# Substitutions in a Minibinder Against an AraC-Family Transcriptional Regulator

The target is an AraC-family transcriptional regulator from Alphaproteobacteria.

Target sequence: MGTVCEAIYADPADPRGSEAWGAELGMSGRTLARRFEAELGMSFRSWRRRLRLFKAIELLGGGMDVTQTAMELGYGSSSAFIYAFRTDMGCGPQTYMRGRMMSLVTR

Starting 83-residue minibinder, the first reference: MSKEEFQKEMFSIESKAEGMFVFIAELKSLEPKLKKSLLKSAEELKSLAKYYYKIAGSLEEQKIIADKVIDQLDALEEALKKL

This is the structural model for those sequences.
Amino acid sequence: MGTVCEAIYADPADPRGSEAWGAELGMSGRTLARRFEAELGMSFRSWRRRLRLFKAIELLGGGMDVTQTAMELGYGSSSAFIYAFRTDMGCGPQTYMRGRMMSLVTR
Amino acid sequence: MSKEEFQKEMFSIESKAEGMFVFIAELKSLEPKLKKSLLKSAEELKSLAKYYYKIAGSLEEQKIIADKVIDQLDALEEALKKL
């Protein structure tokens, strides 16, 4: 599973799911998904979503706009990215980053 | 470097450290002592970047400071990649 994680860390927009990665590594998608969860303690899909969240915070903090960030992370639209970010973080990406900037200037 | 460039760099570093913190926190299979150490390192780096952001107007040698903070960020990221 290290090969899959390294590839996605290097390219978070990689669209390959468990089936495609299974084919790449000579196993069924079901087998890959089971091994991934056993080794990482979470599903492949959850792991990729959390990695994309980390990369989103990094890219936005570096000054990338929401639309470009969505594209860099493999979302089909900025709306899809905003929805996923809000689901995981409780607020939209612009609101989240504004709150972080405010914490830098208030203390 | 300019004060604005330095502050932008500190915010960028803080944001990346925050992203790593959020990611590490969700890793279930990580050895607990190692996980605690990595989370502490990410939090310390966030605090350091915040501190330098706030005092940027009174700092000398901003580029040297930025390079040192980047080195700490890079070391943390390399540790994360080996997981």

Every structure and every effect on binding reported here is computed by a structure prediction model that scores the interface; none is measured.

## Helix 1 and the adjoining face of helix 2

The first mutant combines S15A, E18D and K50D. In the reference, S15 on helix 1 sits against target I57 and G61. E18, one turn further along, packs on target I57 and R100, hydrogen-bonds to Y96 and forms a salt bridge with R100. K50 on helix 2 lies on target L104. With S15A, E18D and K50D, this binder is predicted to grip the target far worse, and the reference stands. The model no longer places the binder reliably, so no new contacts can be read. One possible factor is that D18 keeps the charge of E18 but is shorter, and may not reach the same partners.

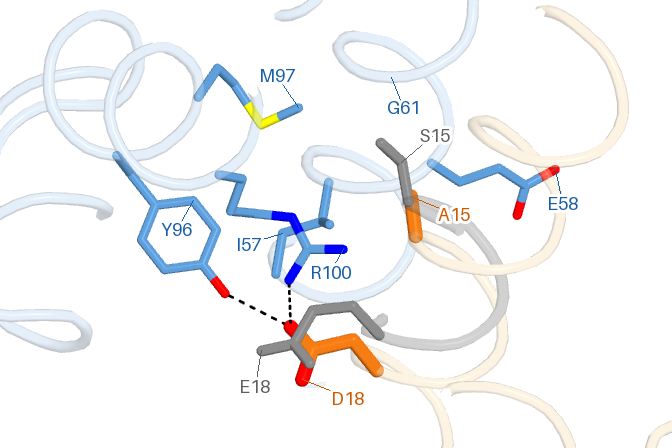
Close-up of S15A and E18D, with the old side chains in gray, the new ones in orange and target residues I57, E58, G61, Y96, M97 and R100 in blue. In every panel, a dashed line is a polar contact in that particular model; a bond that most other predictions lack is treated as absent in the text.

The next mutant carries K16Y, E18W and F23V. K16 packs on target E58 and pairs with its charge, E18 holds the contacts to I57, Y96 and R100 described above, and F23, further along helix 1, is surrounded by target W47, R50, L51 and F54. Here the three substitutions lower predicted binding by a large margin, and the reference is retained. The placement is again uncertain. Valine is much smaller than phenylalanine, so V23 probably leaves space unfilled among those four target residues.

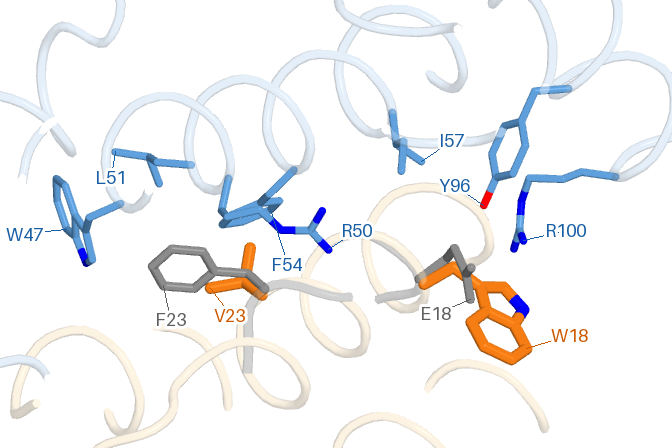
Close-up of E18W and F23V laid onto the reference pose, with target residues W47, R50, L51, F54, I57, Y96 and R100.

S15E, F23H and K54V come together in the following mutant. S15 touches target I57 and G61, F23 fills the site lined by W47, R50, L51 and F54, and K54 on helix 2 rests on target L104. The predicted consequence of S15E, F23H and K54V is strongly weakened binding, and the reference is unchanged. No dependable pose emerges. Histidine keeps an aromatic ring but is more polar than phenylalanine, which may suit this largely hydrophobic site poorly.

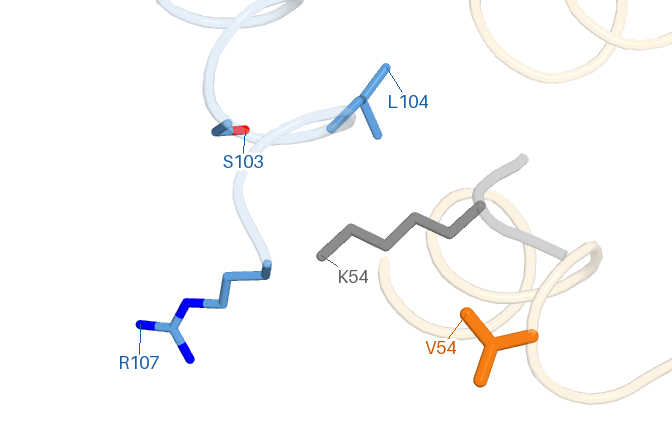
Close-up of K54V laid onto the reference pose, with target residues S103, L104 and R107.

Another mutant joins K16Y and E18D with K46S. K16 pairs with target E58, E18 engages I57, Y96 and R100, and K46 on helix 2 has no steady contact with the target. The affinity predicted for K16Y, E18D and K46S trails that of the running best by a wide margin, so the reference holds its place. The model gives no trustworthy arrangement. Tyrosine lacks the positive charge that lysine offers to E58, a likely loss.

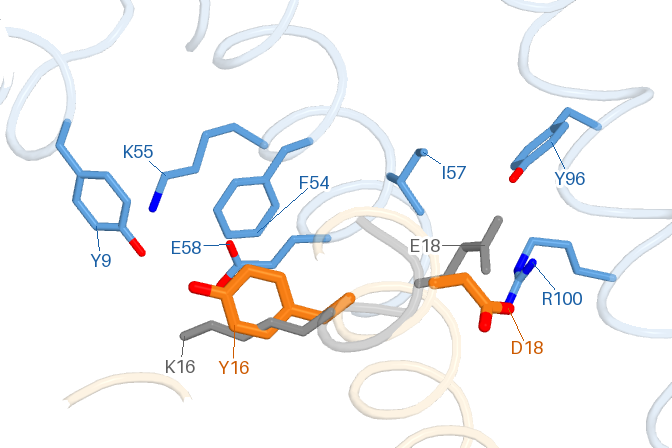
Close-up of K16Y and E18D laid onto the reference pose, with target residues Y9, F54, K55, I57, E58, Y96 and R100.

## The loop after helix 1 and the surrounding helices

E26Q, K54D and L80P define the next mutant. E26, in the loop after helix 1, packs on target R50 and forms a salt bridge with it. K54 lies on target L104, and L80 on helix 3 makes only slight contact with target Y9 and F54. With E26Q, K54D and L80P, this binder is predicted to grip the target far worse, and the reference is kept. The binding position becomes unclear. Glutamine is uncharged, so Q26 can no longer form a salt bridge with R50, which may contribute.

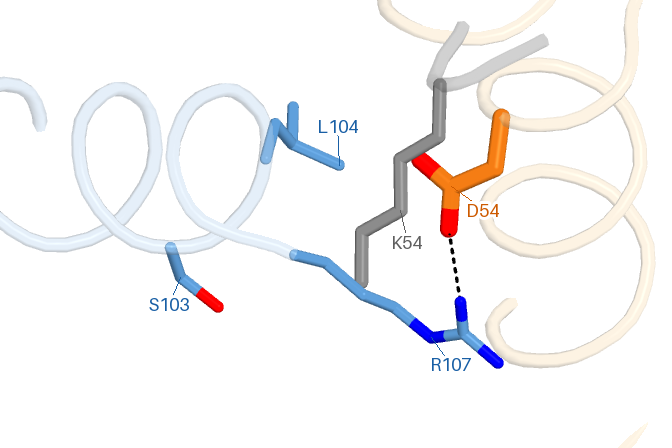
Close-up of K54D, with target residues S103, L104 and R107.

The mutant with E14D, G19L and K28Y touches three further positions. E14 on helix 1 forms a salt bridge with target R100, G19 lies lightly against target F54 and I57, and K28 in the loop just meets target L40 and G41. Here E14D, G19L and K28Y sharply lower predicted binding, and the reference remains in use. The model cannot settle on a pose. Leucine is far bulkier than glycine, so L19 may crowd the surface at F54 and I57.

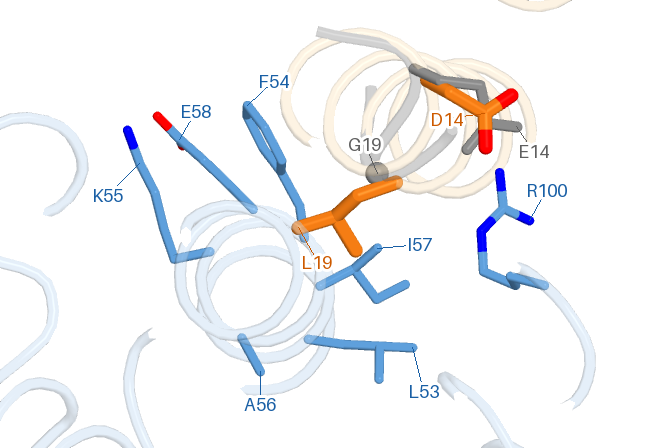
Close-up of G19L and E14D laid onto the reference pose, with target residues L53, F54, K55, A56, I57, E58 and R100.

S15Q, E26H and S29Q are then combined. S15 packs on target I57 and G61, E26 pairs with R50, and S29 in the loop packs on L40 while its side chain hydrogen-bonds to the backbone of E39 and L40. The predicted consequence of S15Q, E26H and S29Q is much weakened binding, and the reference stays as it is. The new contacts are not resolved. Glutamine is longer than serine, so Q29 may not fit where the small S29 sits close to the target backbone.

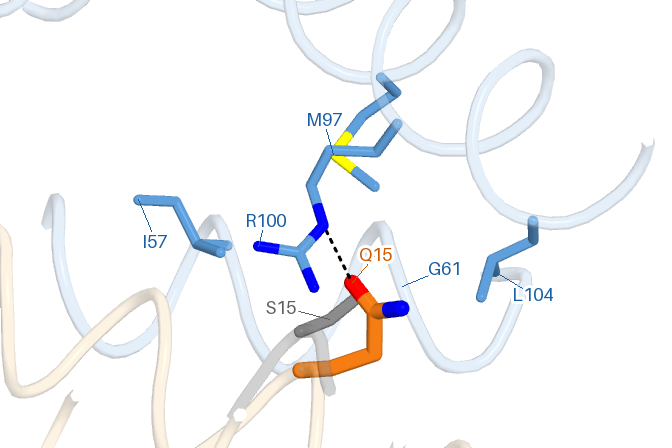
Close-up of S15Q, with target residues I57, G61, M97, R100 and L104.

## The R100 contact and helix 3

E14S, Q62H and I64F make up the next mutant. E14 forms its salt bridge with target R100, while Q62 and I64, both on helix 3, have no steady target contact. The affinity predicted for E14S, Q62H and I64F exceeds that of the running best, a plain gain, and this mutant becomes the new reference. S14 now hydrogen-bonds to R100 through both its backbone and its side chain. K16 also packs on target F54, and K50 hydrogen-bonds to S103. H62 and F64 still make no steady contact. Serine can meet the positively charged R100 through polar contacts without a charge of its own, but the contacts do not show why that should beat a salt bridge, nor which substitution matters most.

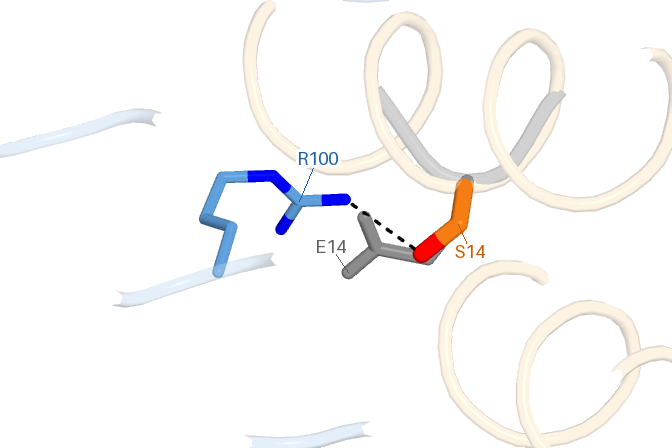
Close-up of E14S, with target residue R100.

## The hydrophobic stretch of helix 1

From this new reference, one mutant takes S12N, V22P and Y53F. S12 on helix 1 only grazes target G61 and G62, V22 packs on L53 and M89, and Y53 on helix 2 packs on L104. With S12N, V22P and Y53F, this binder is predicted to grip the target far worse, and the reference does not change. The pose is lost. Proline fits poorly inside a helix, so P22 may disturb the shape of helix 1.

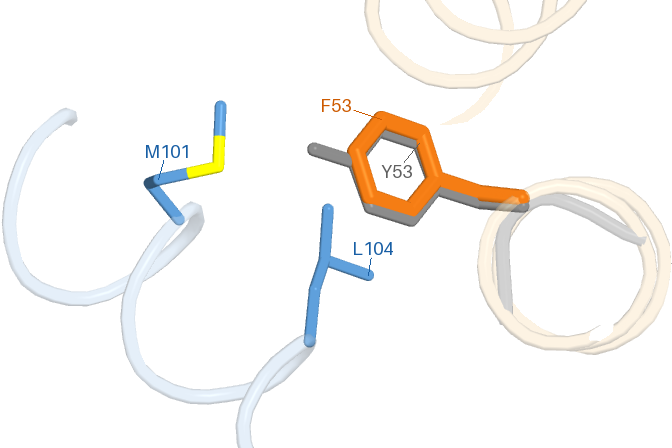
Close-up of Y53F laid onto the reference pose, with target residues M101 and L104.

V22I, F23Y and Y53S follow in a single mutant. V22 contacts target L53 and M89, F23 sits among W47, R50, L51 and F54, and Y53 covers L104. Here V22I, F23Y and Y53S greatly lower predicted binding, leaving the reference in place. No firm contacts can be assigned. Tyrosine retains the ring of F23 but adds a polar hydroxyl, which may be unwelcome in that site.

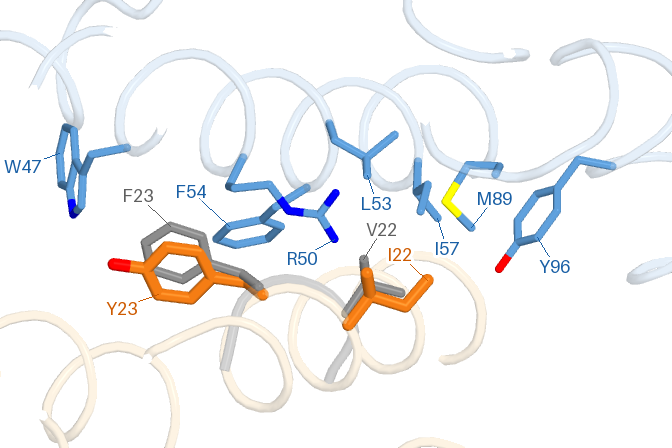
Close-up of F23Y and V22I laid onto the reference pose, with target residues W47, R50, L53, F54, I57, M89 and Y96.

The mutant with S15V, V22H and F23V changes three helix 1 positions. S15 packs on target I57 and G61 and now also hydrogen-bonds to R100; V22 meets L53 and M89; F23 keeps its four partners. The predicted consequence of S15V, V22H and F23V is severely weakened binding, and the reference is carried on. The model loses confidence in the placement. Histidine is more polar than valine, a probable mismatch for L53 and M89.

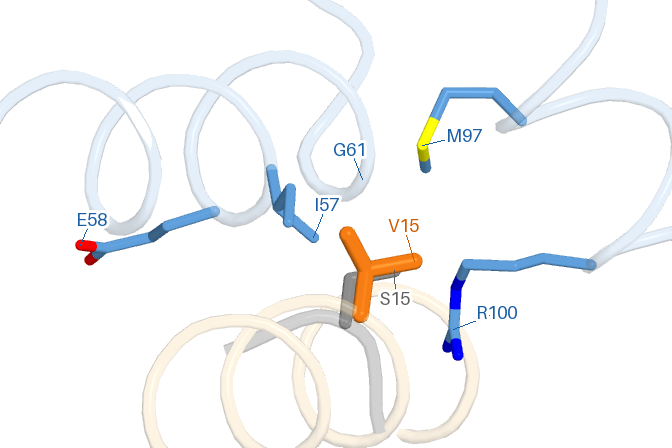
Close-up of S15V laid onto the reference pose, with target residues I57, E58, G61, M97 and R100.

## The R50 end of helix 1 and the loop

G19S, E26A and E77K come next. G19 lies lightly against target F54 and I57, E26 packs on R50 without the earlier salt bridge, and E77 on helix 3 packs on and hydrogen-bonds to Y9. The affinity predicted for G19S, E26A and E77K trails that of the running best by far, and the reference persists. The binder's position cannot be read with confidence. Alanine is small and uncharged, so A26 probably offers R50 little.

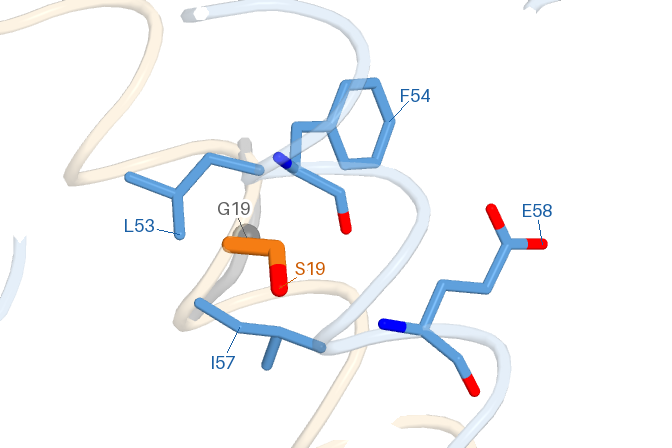
Close-up of G19S laid onto the reference pose, with target residues L53, F54, I57 and E58.

Another mutant unites G19A, F23L and E26D. G19 is near target F54 and I57, F23 occupies the site formed by W47, R50, L51 and F54, and E26 rests on R50. With G19A, F23L and E26D, this binder is predicted to grip the target far worse, so the reference is not replaced. Its pose is unreliable. Leucine is hydrophobic but lacks an aromatic ring, and L23 may fill the site less well.

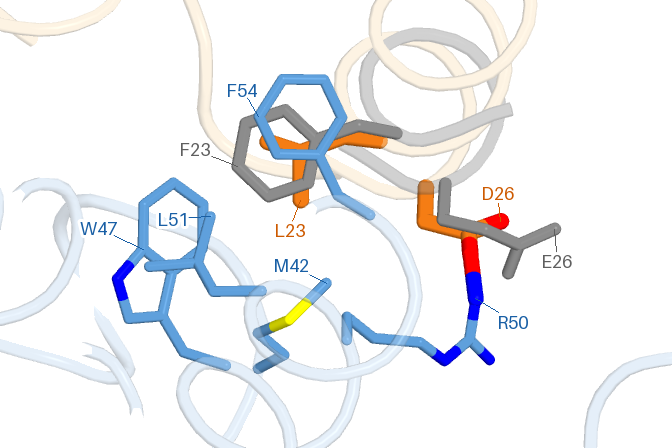
Close-up of F23L and E26D, with target residues M42, W47, R50, L51 and F54.

M20W, F23M and K54Q are tested together. M20 on helix 1 packs on target F54, F23 on W47, R50, L51 and F54, and K54 on L104. Here M20W, F23M and K54Q markedly lower predicted binding, and the reference is preserved. The interface is left undefined. Methionine, like leucine, has no ring to offer at position 23, a plausible part of the loss.

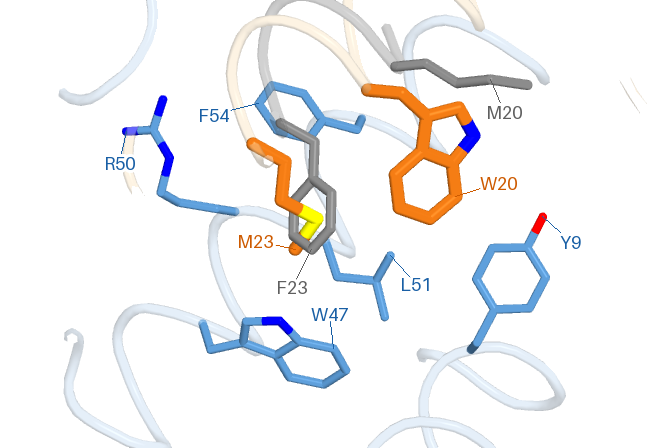
Close-up of F23M and M20W, with target residues Y9, W47, R50, L51 and F54.

## The length of helix 1

F11Y, M20W and V22I span much of helix 1. F11 packs on target G61, M97, R100, M101 and L104, M20 on F54, and V22 on L53 and M89. The predicted consequence of F11Y, M20W and V22I is essentially preserved binding; with no clear gain, the reference stays. Y11 keeps its packing and its side chain hydrogen-bonds to the backbone of M97. W20 still packs on F54, and I22 holds L53 and M89 while its backbone hydrogen-bonds to R50. The pose shifts: Q7, L27 and E31 gain contacts with V105, M42 and C5, while K16 loses F54 and its salt bridge with E58, and S29 loses its bond to L40. These gains and losses may roughly cancel.

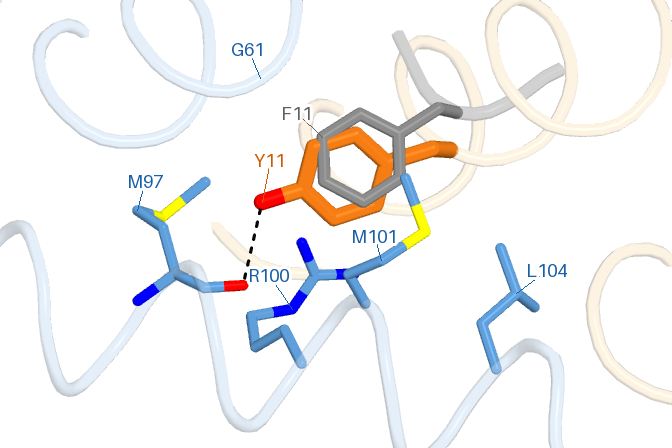
Close-up of F11Y, with target residues G61, M97, R100, M101 and L104.

M20I, E26D and F64D form the next mutant. M20 packs on target F54, E26 on R50, and F64 on helix 3 has no steady contact. The affinity predicted for M20I, E26D and F64D exceeds that of the running best by a large margin, and this mutant becomes the reference. I20 still packs on F54, D26 forms a salt bridge with R50, and D64 comes only lightly near T106 and R107. Q7 gains V105, and V22 gains I57 and a backbone hydrogen bond to R50. S29 loses its bond to L40, and K50 loses S103 and L104. The opposite charges of D26 and R50 probably help, though the three substitutions are not separated.

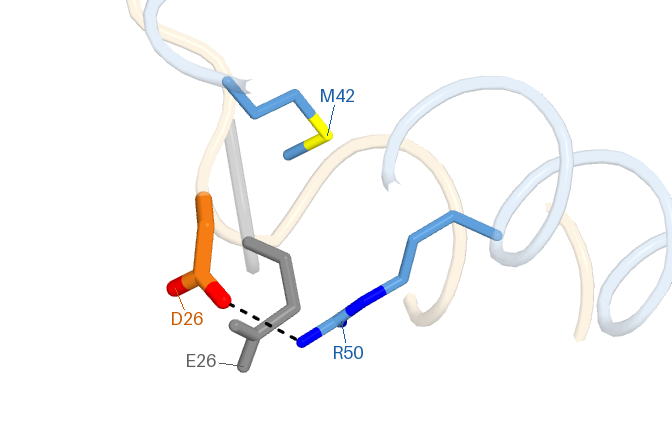
Close-up of E26D, with target residues M42 and R50.

## The final interface

The last mutant is the best design overall, predicted to bind far better than the starting one.

Final sequence: MSKEEFQKEMFSISSKAEGIFVFIADLKSLEPKLKKSLLKSAEELKSLAKYYYKIAGSLEEHKDIADKVIDQLDALEEALKKL

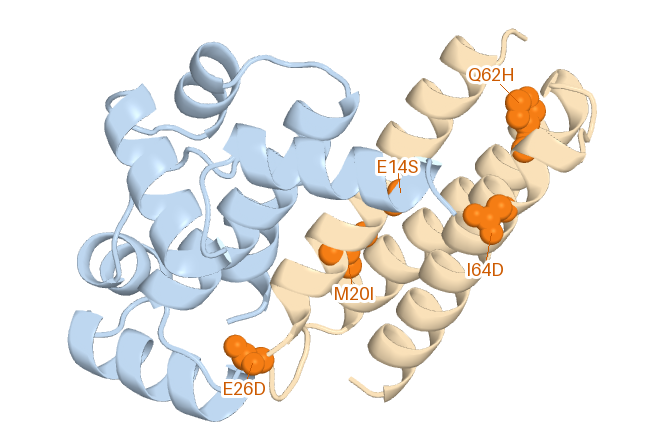
The whole final complex, with the target in pale blue, the binder in pale orange and the side chains that differ from the start as orange spheres.

## What this target wants from a binder

The predictions favor a helix 1 that lays hydrophobic side chains along the target. Position 23 calls for phenylalanine among W47, R50, L51 and F54: valine, histidine, tyrosine, leucine and methionine all appear only in much weaker mutants, though never alone. Position 11 accepts phenylalanine or tyrosine, and position 20 accepts isoleucine or methionine against F54, with tryptophan tolerated in one of two mutants. Position 22 suits valine; isoleucine has a mixed record, and proline and histidine are best avoided.

Polar positions need closer matching. Serine at 14 serves R100 well, and serine at 15 and glutamate at 18 have no successful replacement here. Lysine at 16 suits E58. Position 26 favors a negative charge facing R50, although aspartate succeeds in only one of its two mutants. Glycine at 19 is the cautious choice beside F54 and I57.

Elsewhere, L34 and L38 pack on Y9, I65 covers L104 and V105, and the K68 side chain hydrogen-bonds to the backbone of S103, L104 and T106. These four positions are untested, as is E31, which lies near the like-charged E6. Because every mutant combines three substitutions, each of these preferences remains provisional.